Client: One phenylalanine on my target is touched by two helices and a loop of my starting minibinder. The target is a TetR-family transcriptional regulator from Actinomycetes.

Its sequence is: MRSRARIMAATVRLIEDDGFAAVTVASVAREAGVTRQTVYSNFGTLTDLVSETMTTTVFEAYEAVRERTDAAPTARAFVVELVVAARAVLRDRPVLAALLRPDPHNPVFEADMMQRAVPAARLALTPILERSPGLARHLDEITEMLVRFALSLLLFDSDLIATDEGLRDLVDRWLGQTVTLLDT

The binder starts as: SLSKEDRPDYFLAFFLALLINDEETQKALKEWLEKYPGDLSSEEARKELVDIFKKYLKKKYGISDDE

The predicted pose of the binder on its target:
């Protein structure tokens, strides 16, 4: 494994285990088994290292989810796969869950998550209209329920949704079927 | 509606809206998404996103180059 990849992987592990405040050039170098000078020579600065690490992680996650939703042949399948793929990506890349954690310095930001998420989710669901144009007049309702289901299902686990199959069945029954019923 | 090649990548906008809890950063991300409607994975688009995250992480988590 090349030093650059080792340094980024160490950075991911530190964020996952201890949060962003634990990330220093010294802690990354120790975790990666390299010198501080090696970290500087590969990335320049701590801020560059962390920013490049998070950018890489976000793009990997986005591409993984997009690949599965692009393959969905119907609006129903698209909505179901969005939730299932997002959960799979969070399990594969636990560092992303650290970004979703409440801010210990200002927990109020988490209270307005719906205000942030709903407008963006509405736009993200626009591809369902290519699959089923009749859903346009219901897009606001579908978006609202998608965000509420996804936030709850991604943040809280249970035996019913422990597997991807269980999650898919639940989301398909309660949101996927509704998408089909609204398609007129 | 817009063709797939001409629209902003709203799917990435959704992910970023969930992850980013800062109004200034969300404005920068919206402008960035609109600047690169066809290919957010280009080297130019990626470099700009790194710069946006750099400012956000310094502001939100106190990450600095002195550490």
């Amino acid at each position: 494994m090349r030093s650059r990849a080792r340094i980024m992987a160490a950075t991911v592990r530190l964020i996952e285990d201890d949060g962003f405040a634990a990330v220093t050039v010294a802690s990354v170098a120790r975790e990666a088994g390299v010198t501080r000078q090696t970290v500087y020579s590969n990335f320049g600065t701590l801020t560059d290292l962390v920013s490049e690490t998070m950018t890489t992680t976000v793009f990997e996650a986005y591409e993984a989810v997009r690949e599965r939703t692009d393959a969905a042949p119907t609006a129903r399948a698209f909505v179901v796969e969005l939730v299932v793929a997002a959960r799979a990506v969070l399990r594969d890349r636990p560092v992303l869950a650290a970004l979703l954690r409440p801010d210990p310095h200002n927990p109020v930001f988490e209270a307005d998550m719906m205000q942030r998420a709903v407008p963006a989710a509405r736009l993200a669901l626009t591809p369902i209209l290519e699959r089923s144009p009749g859903l346009a007049r219901h897009l606001d309702e579908i978006t609202e329920m998608l965000v509420r289901f996804a936030l709850s299902l991604l943040l809280f686990d249970s035996d019913l949704i422990a597997t991807d199959e269980g999650l898919r069945d639940l989301v398909d029954r309660w949101l996927g079927q509704t998408v089909t019923l609204l398609d007129t | 509606s817009l063709s797939k090649e001409d629209r902003p990548d709203y799917f990435l906008a959704f992910f970023l809206a969930l992850l980013i809890n800062d109004e200034e950063t969300q404005k920068a991300l919206k402008e960035w998404l609109e600047k690169y409607p066809g290919d957010l994975s280009s080297e130019e688009a990626r470099k700009e996103l790194v710069d946006i995250f750099k400012k956000y992480l310094k502001k939100k988590y106190g990450i600095s180059d002195d550490e």

Consultant: That is the target's Phe59, midway along a mostly helical site. Binder helix 1 lies against the target's Tyr62 and the stretch from Arg116 to Ala124, while helix 3 and the tail cover its Phe20 and Thr45 to Phe59. All structures and binding changes here are computed, and none is measured.

Client: What does methionine in place of Phe53 do, in binder helix 3?

Consultant: It is predicted to boost binding, making this mutant the running best. The ring touches the target's Ser51, Met54, Thr55 and Val58. Methionine keeps only Ser51, but the binder's Leu57 now reaches target Ser51 and Met54. A slimmer side chain may let the helix settle closer.

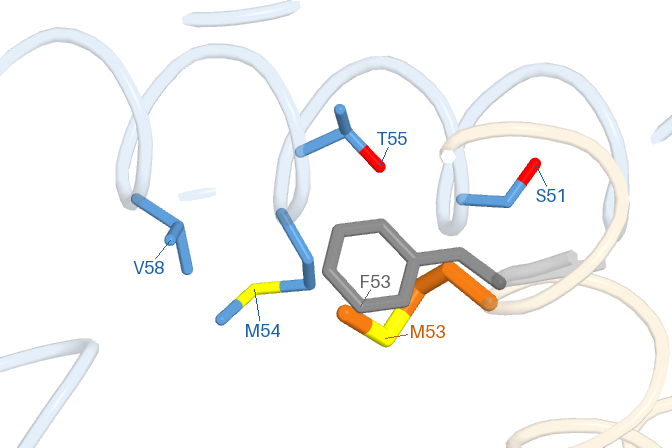
Methionine (orange) in place of Phe53 (gray), with target Ser51, Met54, Thr55 and Val58 in blue. The close-ups each come from a single predicted structure, whose polar contacts are dashed; the text counts only contacts that most of the models share.

Client: And tyrosine in place of Ser41, in a loop?

Consultant: Predicted affinity is about level, so serine stays. It has no lasting contact, whereas tyrosine lies against the target's Phe59 and hydrogen-bonds to its Glu63. Those additions bring no evident gain here.

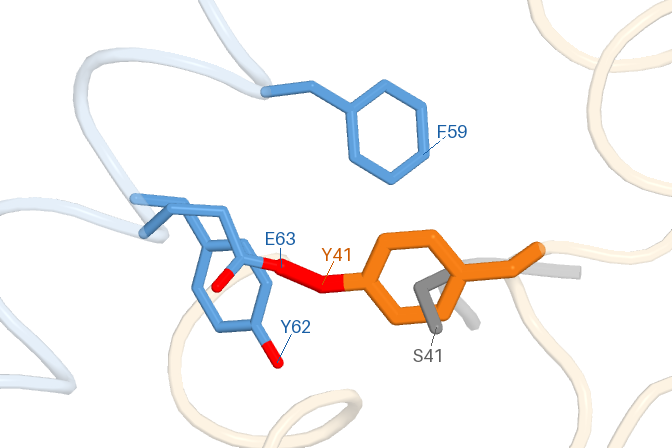
Tyrosine in place of Ser41, with target Phe59, Tyr62 and Glu63.

Client: What about tyrosine in place of Phe14 and valine in place of Leu49?

Consultant: The pair ranks higher, and both carry forward. In helix 1, the ring moves from the target's Ala120 and Ala121 to its Pro119, Ala120 and Leu123. In helix 3, the smaller valine gives up target Thr55 but keeps Phe59. Either mutation could be responsible.

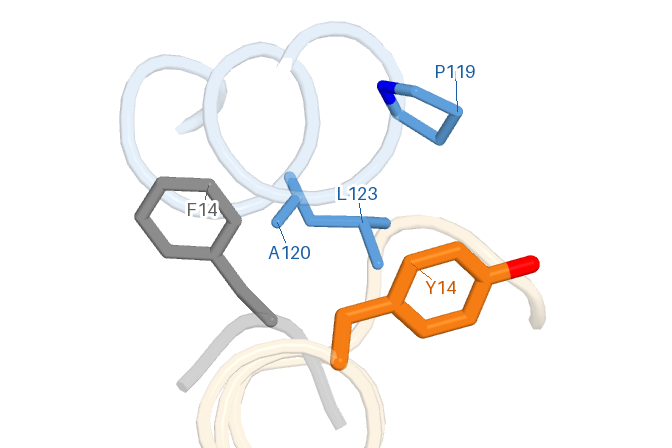
Tyrosine in place of Phe14, with target Pro119, Ala120 and Leu123.

Client: Suppose I put aspartate in place of Glu5, and phenylalanine in place of both Tyr14 and Tyr61?

Consultant: The predicted effect is neutral, and the running best stands. Position 5 loses a faint contact, and ring 14 returns to the target's alanines. Phe61 loses the hydrogen bond to the backbone of target Ala98, but keeps Phe20 and rests against Ala98 and Leu99. Neither hydroxyl seems essential, though effects could cancel.

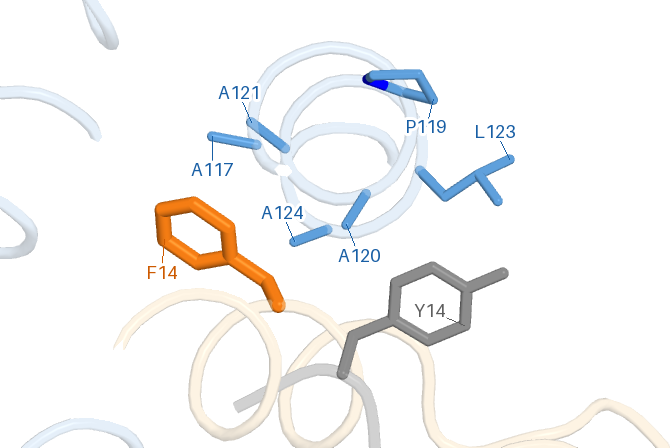
Phenylalanine in place of Tyr14, with target Pro119, Ala120, Ala121, Leu123 and Ala124.

Client: How about aspartate in place of Leu19, leucine in place of Gln26 and aspartate in place of Glu67?

Consultant: Predicted affinity is far lower. Leu19 sits against the target's Val58 and Leu100, while aspartate only skims that area. Position 26 loses target Arg116, and position 67 loses target Val25. A charge beside a hydrophobic patch is a plausible cause, but it isn't isolated.

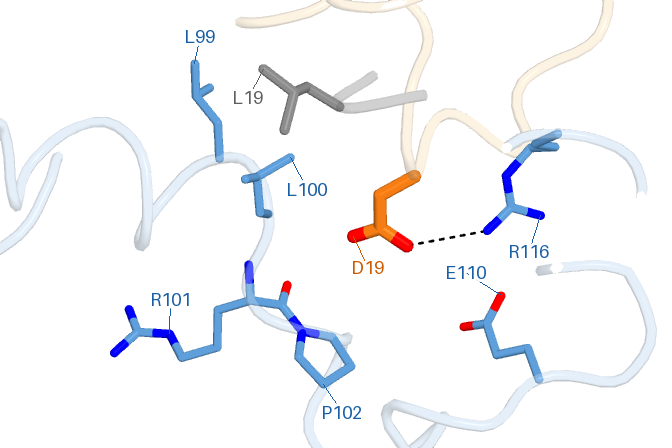
Aspartate in place of Leu19, with target Leu99, Leu100, Arg101 and Arg116.

Client: And just glutamine in place of Glu67?

Consultant: That is predicted to diminish binding. The terminal glutamate hydrogen-bonds to the backbone of target Val25, and glutamine finds no regular partner. The charge may help hold the tail in this arrangement.

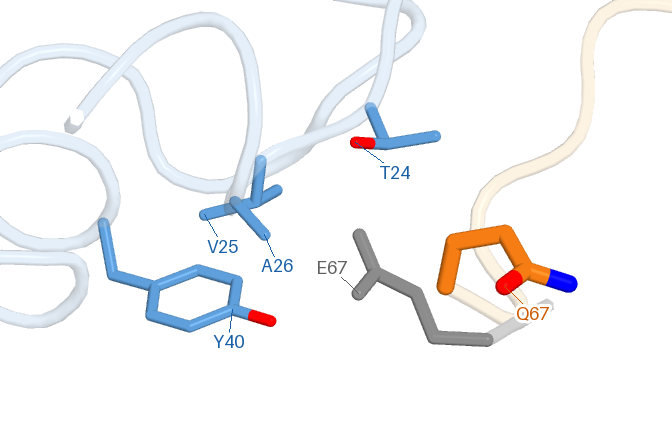
Glutamine in place of Glu67, with target Thr24, Val25 and Ala26.

Client: What of tryptophan in place of Leu2, phenylalanine in place of Tyr10, tyrosine in place of Ser64 and methionine in place of Asp65?

Consultant: This mutant ranks far lower, and no reliable complex emerges. In the running best, Leu2 and Ser64 hardly engage the target, and Tyr10 rests on its Leu123. Asp65 hydrogen-bonds to target Thr47 and the adjoining backbone. Methionine cannot replace that network, which makes it a suspect.

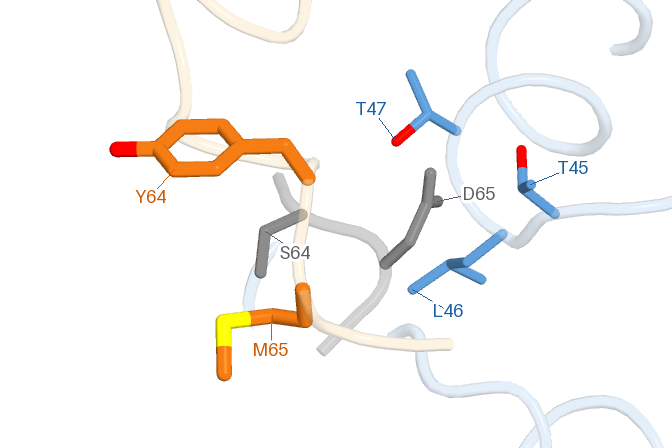
Methionine in place of Asp65 and tyrosine in place of Ser64, with target Thr45, Leu46 and Thr47.

Client: Glutamate in place of Pro8, with isoleucine in place of Leu40?

Consultant: They come out behind in the prediction. Pro8's backbone hydrogen bond to the target's Tyr62 disappears, and glutamate gains nothing lasting. Either residue at 40 just brushes target Phe59, so the lost bond is the more visible cost.

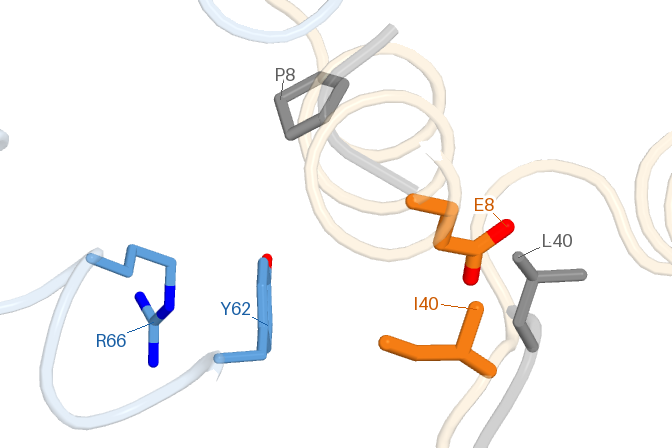
Glutamate in place of Pro8 and isoleucine in place of Leu40, with target Tyr62 and Arg66.

Client: How does methionine in place of Tyr10 fare?

Consultant: The predicted effect is negative. Tyrosine leans on the target's Leu123, which methionine only grazes. In this arrangement the broad ring seems to cover it better.

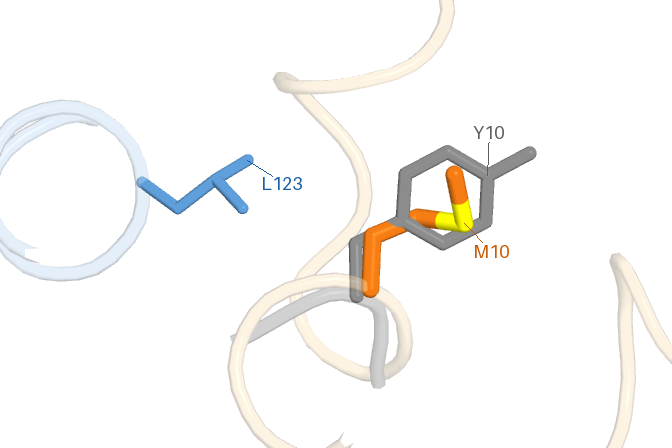
Methionine in place of Tyr10, with target Leu123.

Client: And methionine in place of Tyr10 together with tyrosine in place of Ser41 and threonine in place of Ser64?

Consultant: This comes out ahead in the prediction and becomes the running best. The binder repositions, bringing Met10 onto the target's Ala124 and Pro127. Tyr41 again meets target Phe59 and Glu63, while Thr64 stays marginal. Neither Met10 nor Tyr41 helps alone, so the gain may come from the combination or from threonine.

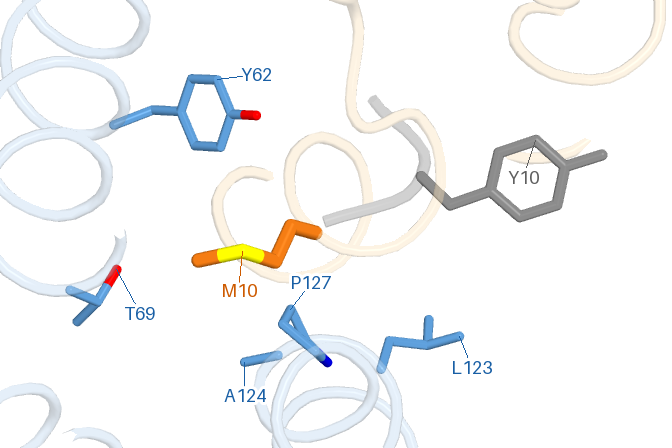
Methionine in place of Tyr10, with target Leu123, Ala124 and Pro127.

Client: What about histidine in place of Arg7, tryptophan in place of Tyr56 and arginine in place of Tyr61?

Consultant: Predicted affinity falls steeply, and the binder's placement is uncertain. The mutant gives up Arg7, which forms a salt bridge with target Glu130, and Tyr61, whose ring meets target Phe20. Tyr56 has only a glancing contact. Losing the salt bridge or putting charge beside Phe20 could each hurt.

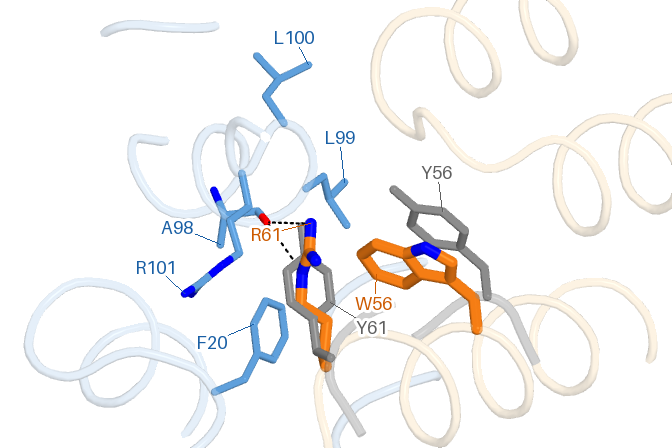
Arginine in place of Tyr61 and tryptophan in place of Tyr56, with target Phe20, Ala98 and Leu99.

Client: And arginine in place of Leu40?

Consultant: It ranks far lower. Leucine scarcely meets the target's Phe59, and arginine scarcely meets its Phe59 and Tyr62. Contacts near the binder's N-terminus vanish, but that hardly explains so large a drop. Leucine may support the binder's own fold.

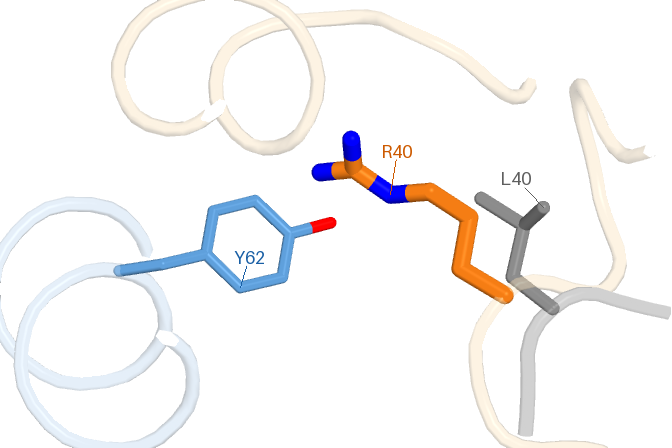
Arginine in place of Leu40, with target Tyr62.

Client: Valine in place of Leu18, alanine in place of Asn21 and isoleucine in place of Lys54?

Consultant: These are predicted to diminish binding greatly, leaving no trustworthy arrangement. Leu18 touches the target's Val58 and Leu100, Asn21 hydrogen-bonds to its Glu110 and Arg116, and Lys54 pairs with its Asp48. Valine is shorter and the other replacements are nonpolar, so any of them could contribute.

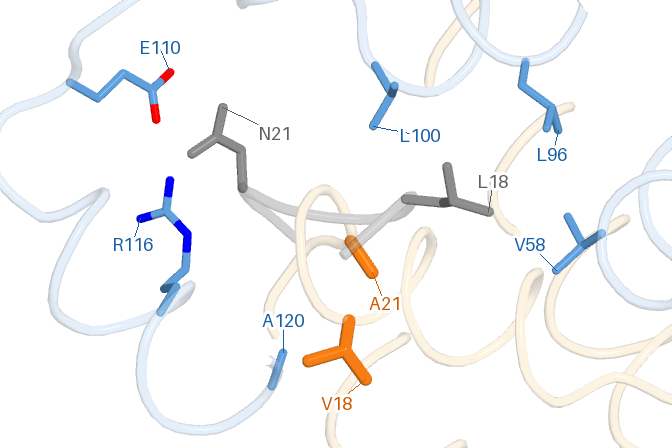
Valine in place of Leu18 and alanine in place of Asn21, with target Val58, Leu100, Glu110 and Arg116.

Client: What of leucine in place of Phe11, methionine in place of Leu12 and asparagine in place of Ala17?

Consultant: The mutant comes out behind in the prediction. The binder moves, and positions 11 and 12 roughly trade partners: 11 leaves the target's Phe59 for its Leu123 and Ala124, while 12 leaves Leu123 for Phe59 and Tyr62. Position 17 remains peripheral. Losing a ring beside the target's aromatics may matter.

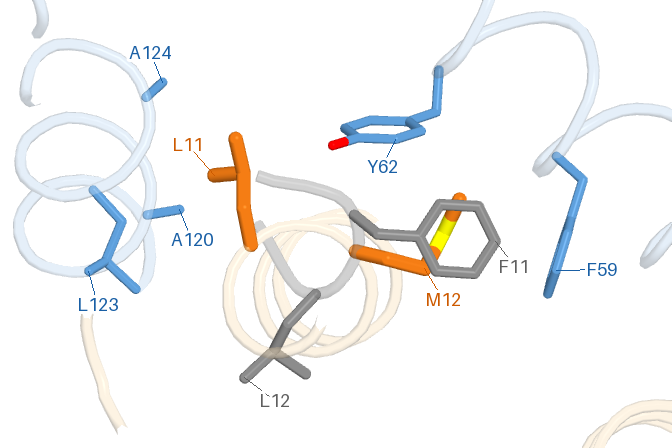
Leucine in place of Phe11 and methionine in place of Leu12, with target Phe59, Tyr62, Leu123 and Ala124.

Client: Suppose I use aspartate in place of Glu5, isoleucine in place of Arg7, phenylalanine in place of Leu18 and lysine in place of Arg46?

Consultant: Predicted affinity is lower. With the binder displaced, position 18 leaves the target's Val58, keeps Leu100 and gains Arg116 and Ala117. However, position 5 loses its backbone bond to target Arg66, 7 its salt bridge to target Glu130, and 46 its hydrogen bond to target Thr56. Those polar losses may outweigh any gain.

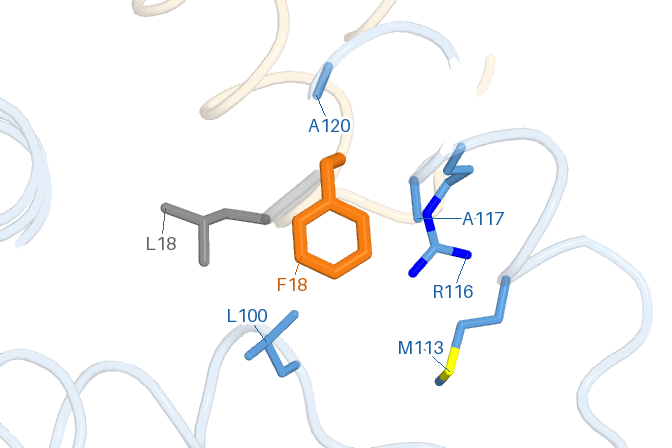
Phenylalanine in place of Leu18, with target Leu100, Met113, Arg116 and Ala117.

Client: And glutamate in place of Pro8, phenylalanine in place of Leu18, alanine in place of Pro37 and glutamine in place of Glu67?

Consultant: The predicted effect is positive, and all are kept. The binder reseats, and the previously idle position 8 forms a salt bridge with target Arg66. Phe18 again lies against target Arg116 and Ala117. Position 37 stays off the interface, and 67 loses a salt bridge to target Arg36. Glu8, Phe18 and Gln67 each appear in earlier losing mutants, so context seems important.

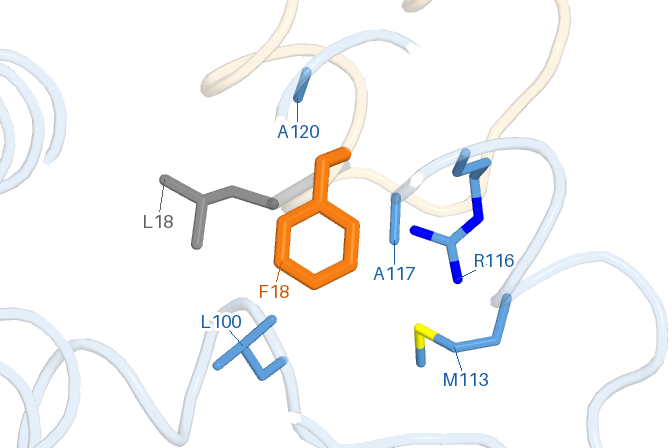
Phenylalanine in place of Leu18, with target Leu100, Met113, Arg116 and Ala117.

Client: How about leucine in place of Ile20, valine in place of Thr25 and methionine in place of Thr64?

Consultant: This ranks higher and becomes the running best. Ile20 only brushes the target's Arg116, whereas leucine settles against its Leu99. Position 25 stays away from the target, and 64 remains marginal. The new hydrophobic contact is a reasonable but unproven explanation.

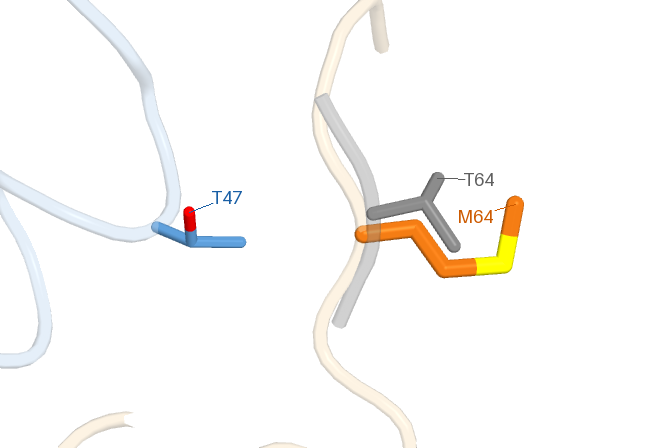
Methionine in place of Thr64, with target Thr47.

Client: And isoleucine in place of Tyr41, alanine in place of Met53 and phenylalanine in place of Asp65?

Consultant: The mutant falls far behind in the prediction, without a dependable bound structure. It removes the side chains that hydrogen-bond to the target's Glu63, touch its Ser51 and Met54, and hydrogen-bond to its Thr45 and Thr47. Both mutants that replace Asp65 fare this way, though each carries other mutations.

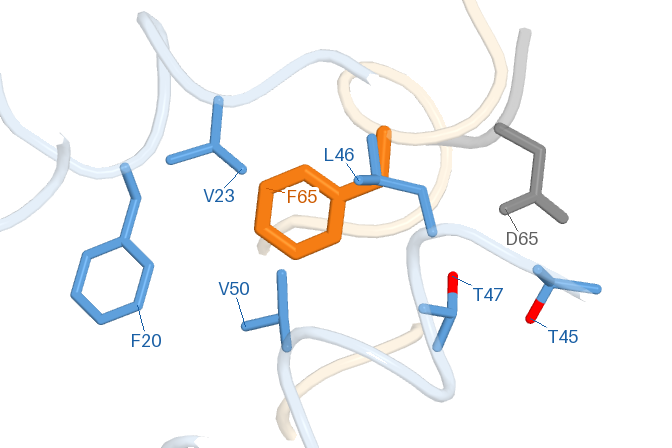
Phenylalanine in place of Asp65, with target Thr45, Leu46 and Thr47.

Client: Which design is best overall?

Consultant: The one that introduces Leu20, Val25 and Met64. Its predicted affinity is far higher than the starting design's, and its interface is modelled with confidence.

Its sequence is: SLSKEDREDMFLAYFLAFLLNDEEVQKALKEWLEKYAGDLYSEEARKEVVDIMKKYLKKKYGIMDDQ

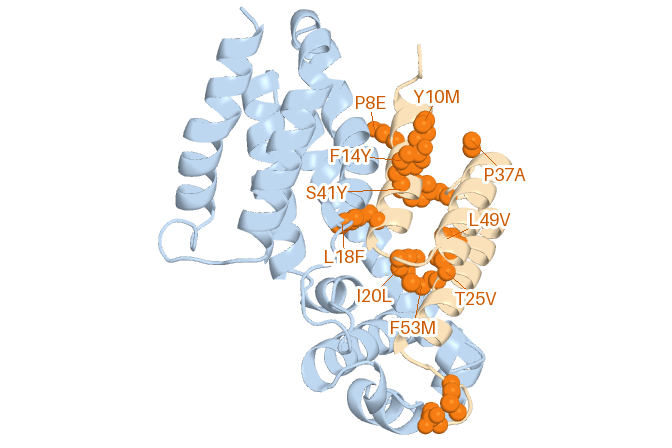
The final complex, with the target pale blue, the binder pale orange and side chains that differ from the start as orange spheres.

Client: So what does this target want?

Consultant: The predictions favor a hydrophobic face on binder helix 1. Rings at 11, 14 and 18 cover the target's Tyr62 and its helix from Met113 to Ala124, while leucines at 12, 19 and 20 meet its Phe59, Val58, Leu100 and Leu99. The binder's Trp32, Tyr41 and Val49 also gather around target Phe59. Further along, flexible Met53 suits the target's Ser51 and Met54, and an aromatic at 61 suits its Phe20.

Around these, the favored designs keep matched polar partners: binder Arg7 with target Glu130, Glu8 with Arg66, Asn21 with Glu110, Arg46 with Thr56, Lys54 with Asp48, and Asp65 with Thr45 and Thr47.

The predictions argue against arginine at 40 and, less directly, against charge at 19 or 61 and nonpolar replacements for those polar partners. Much of the evidence comes from combined mutations, so judge each side chain together with its neighbours.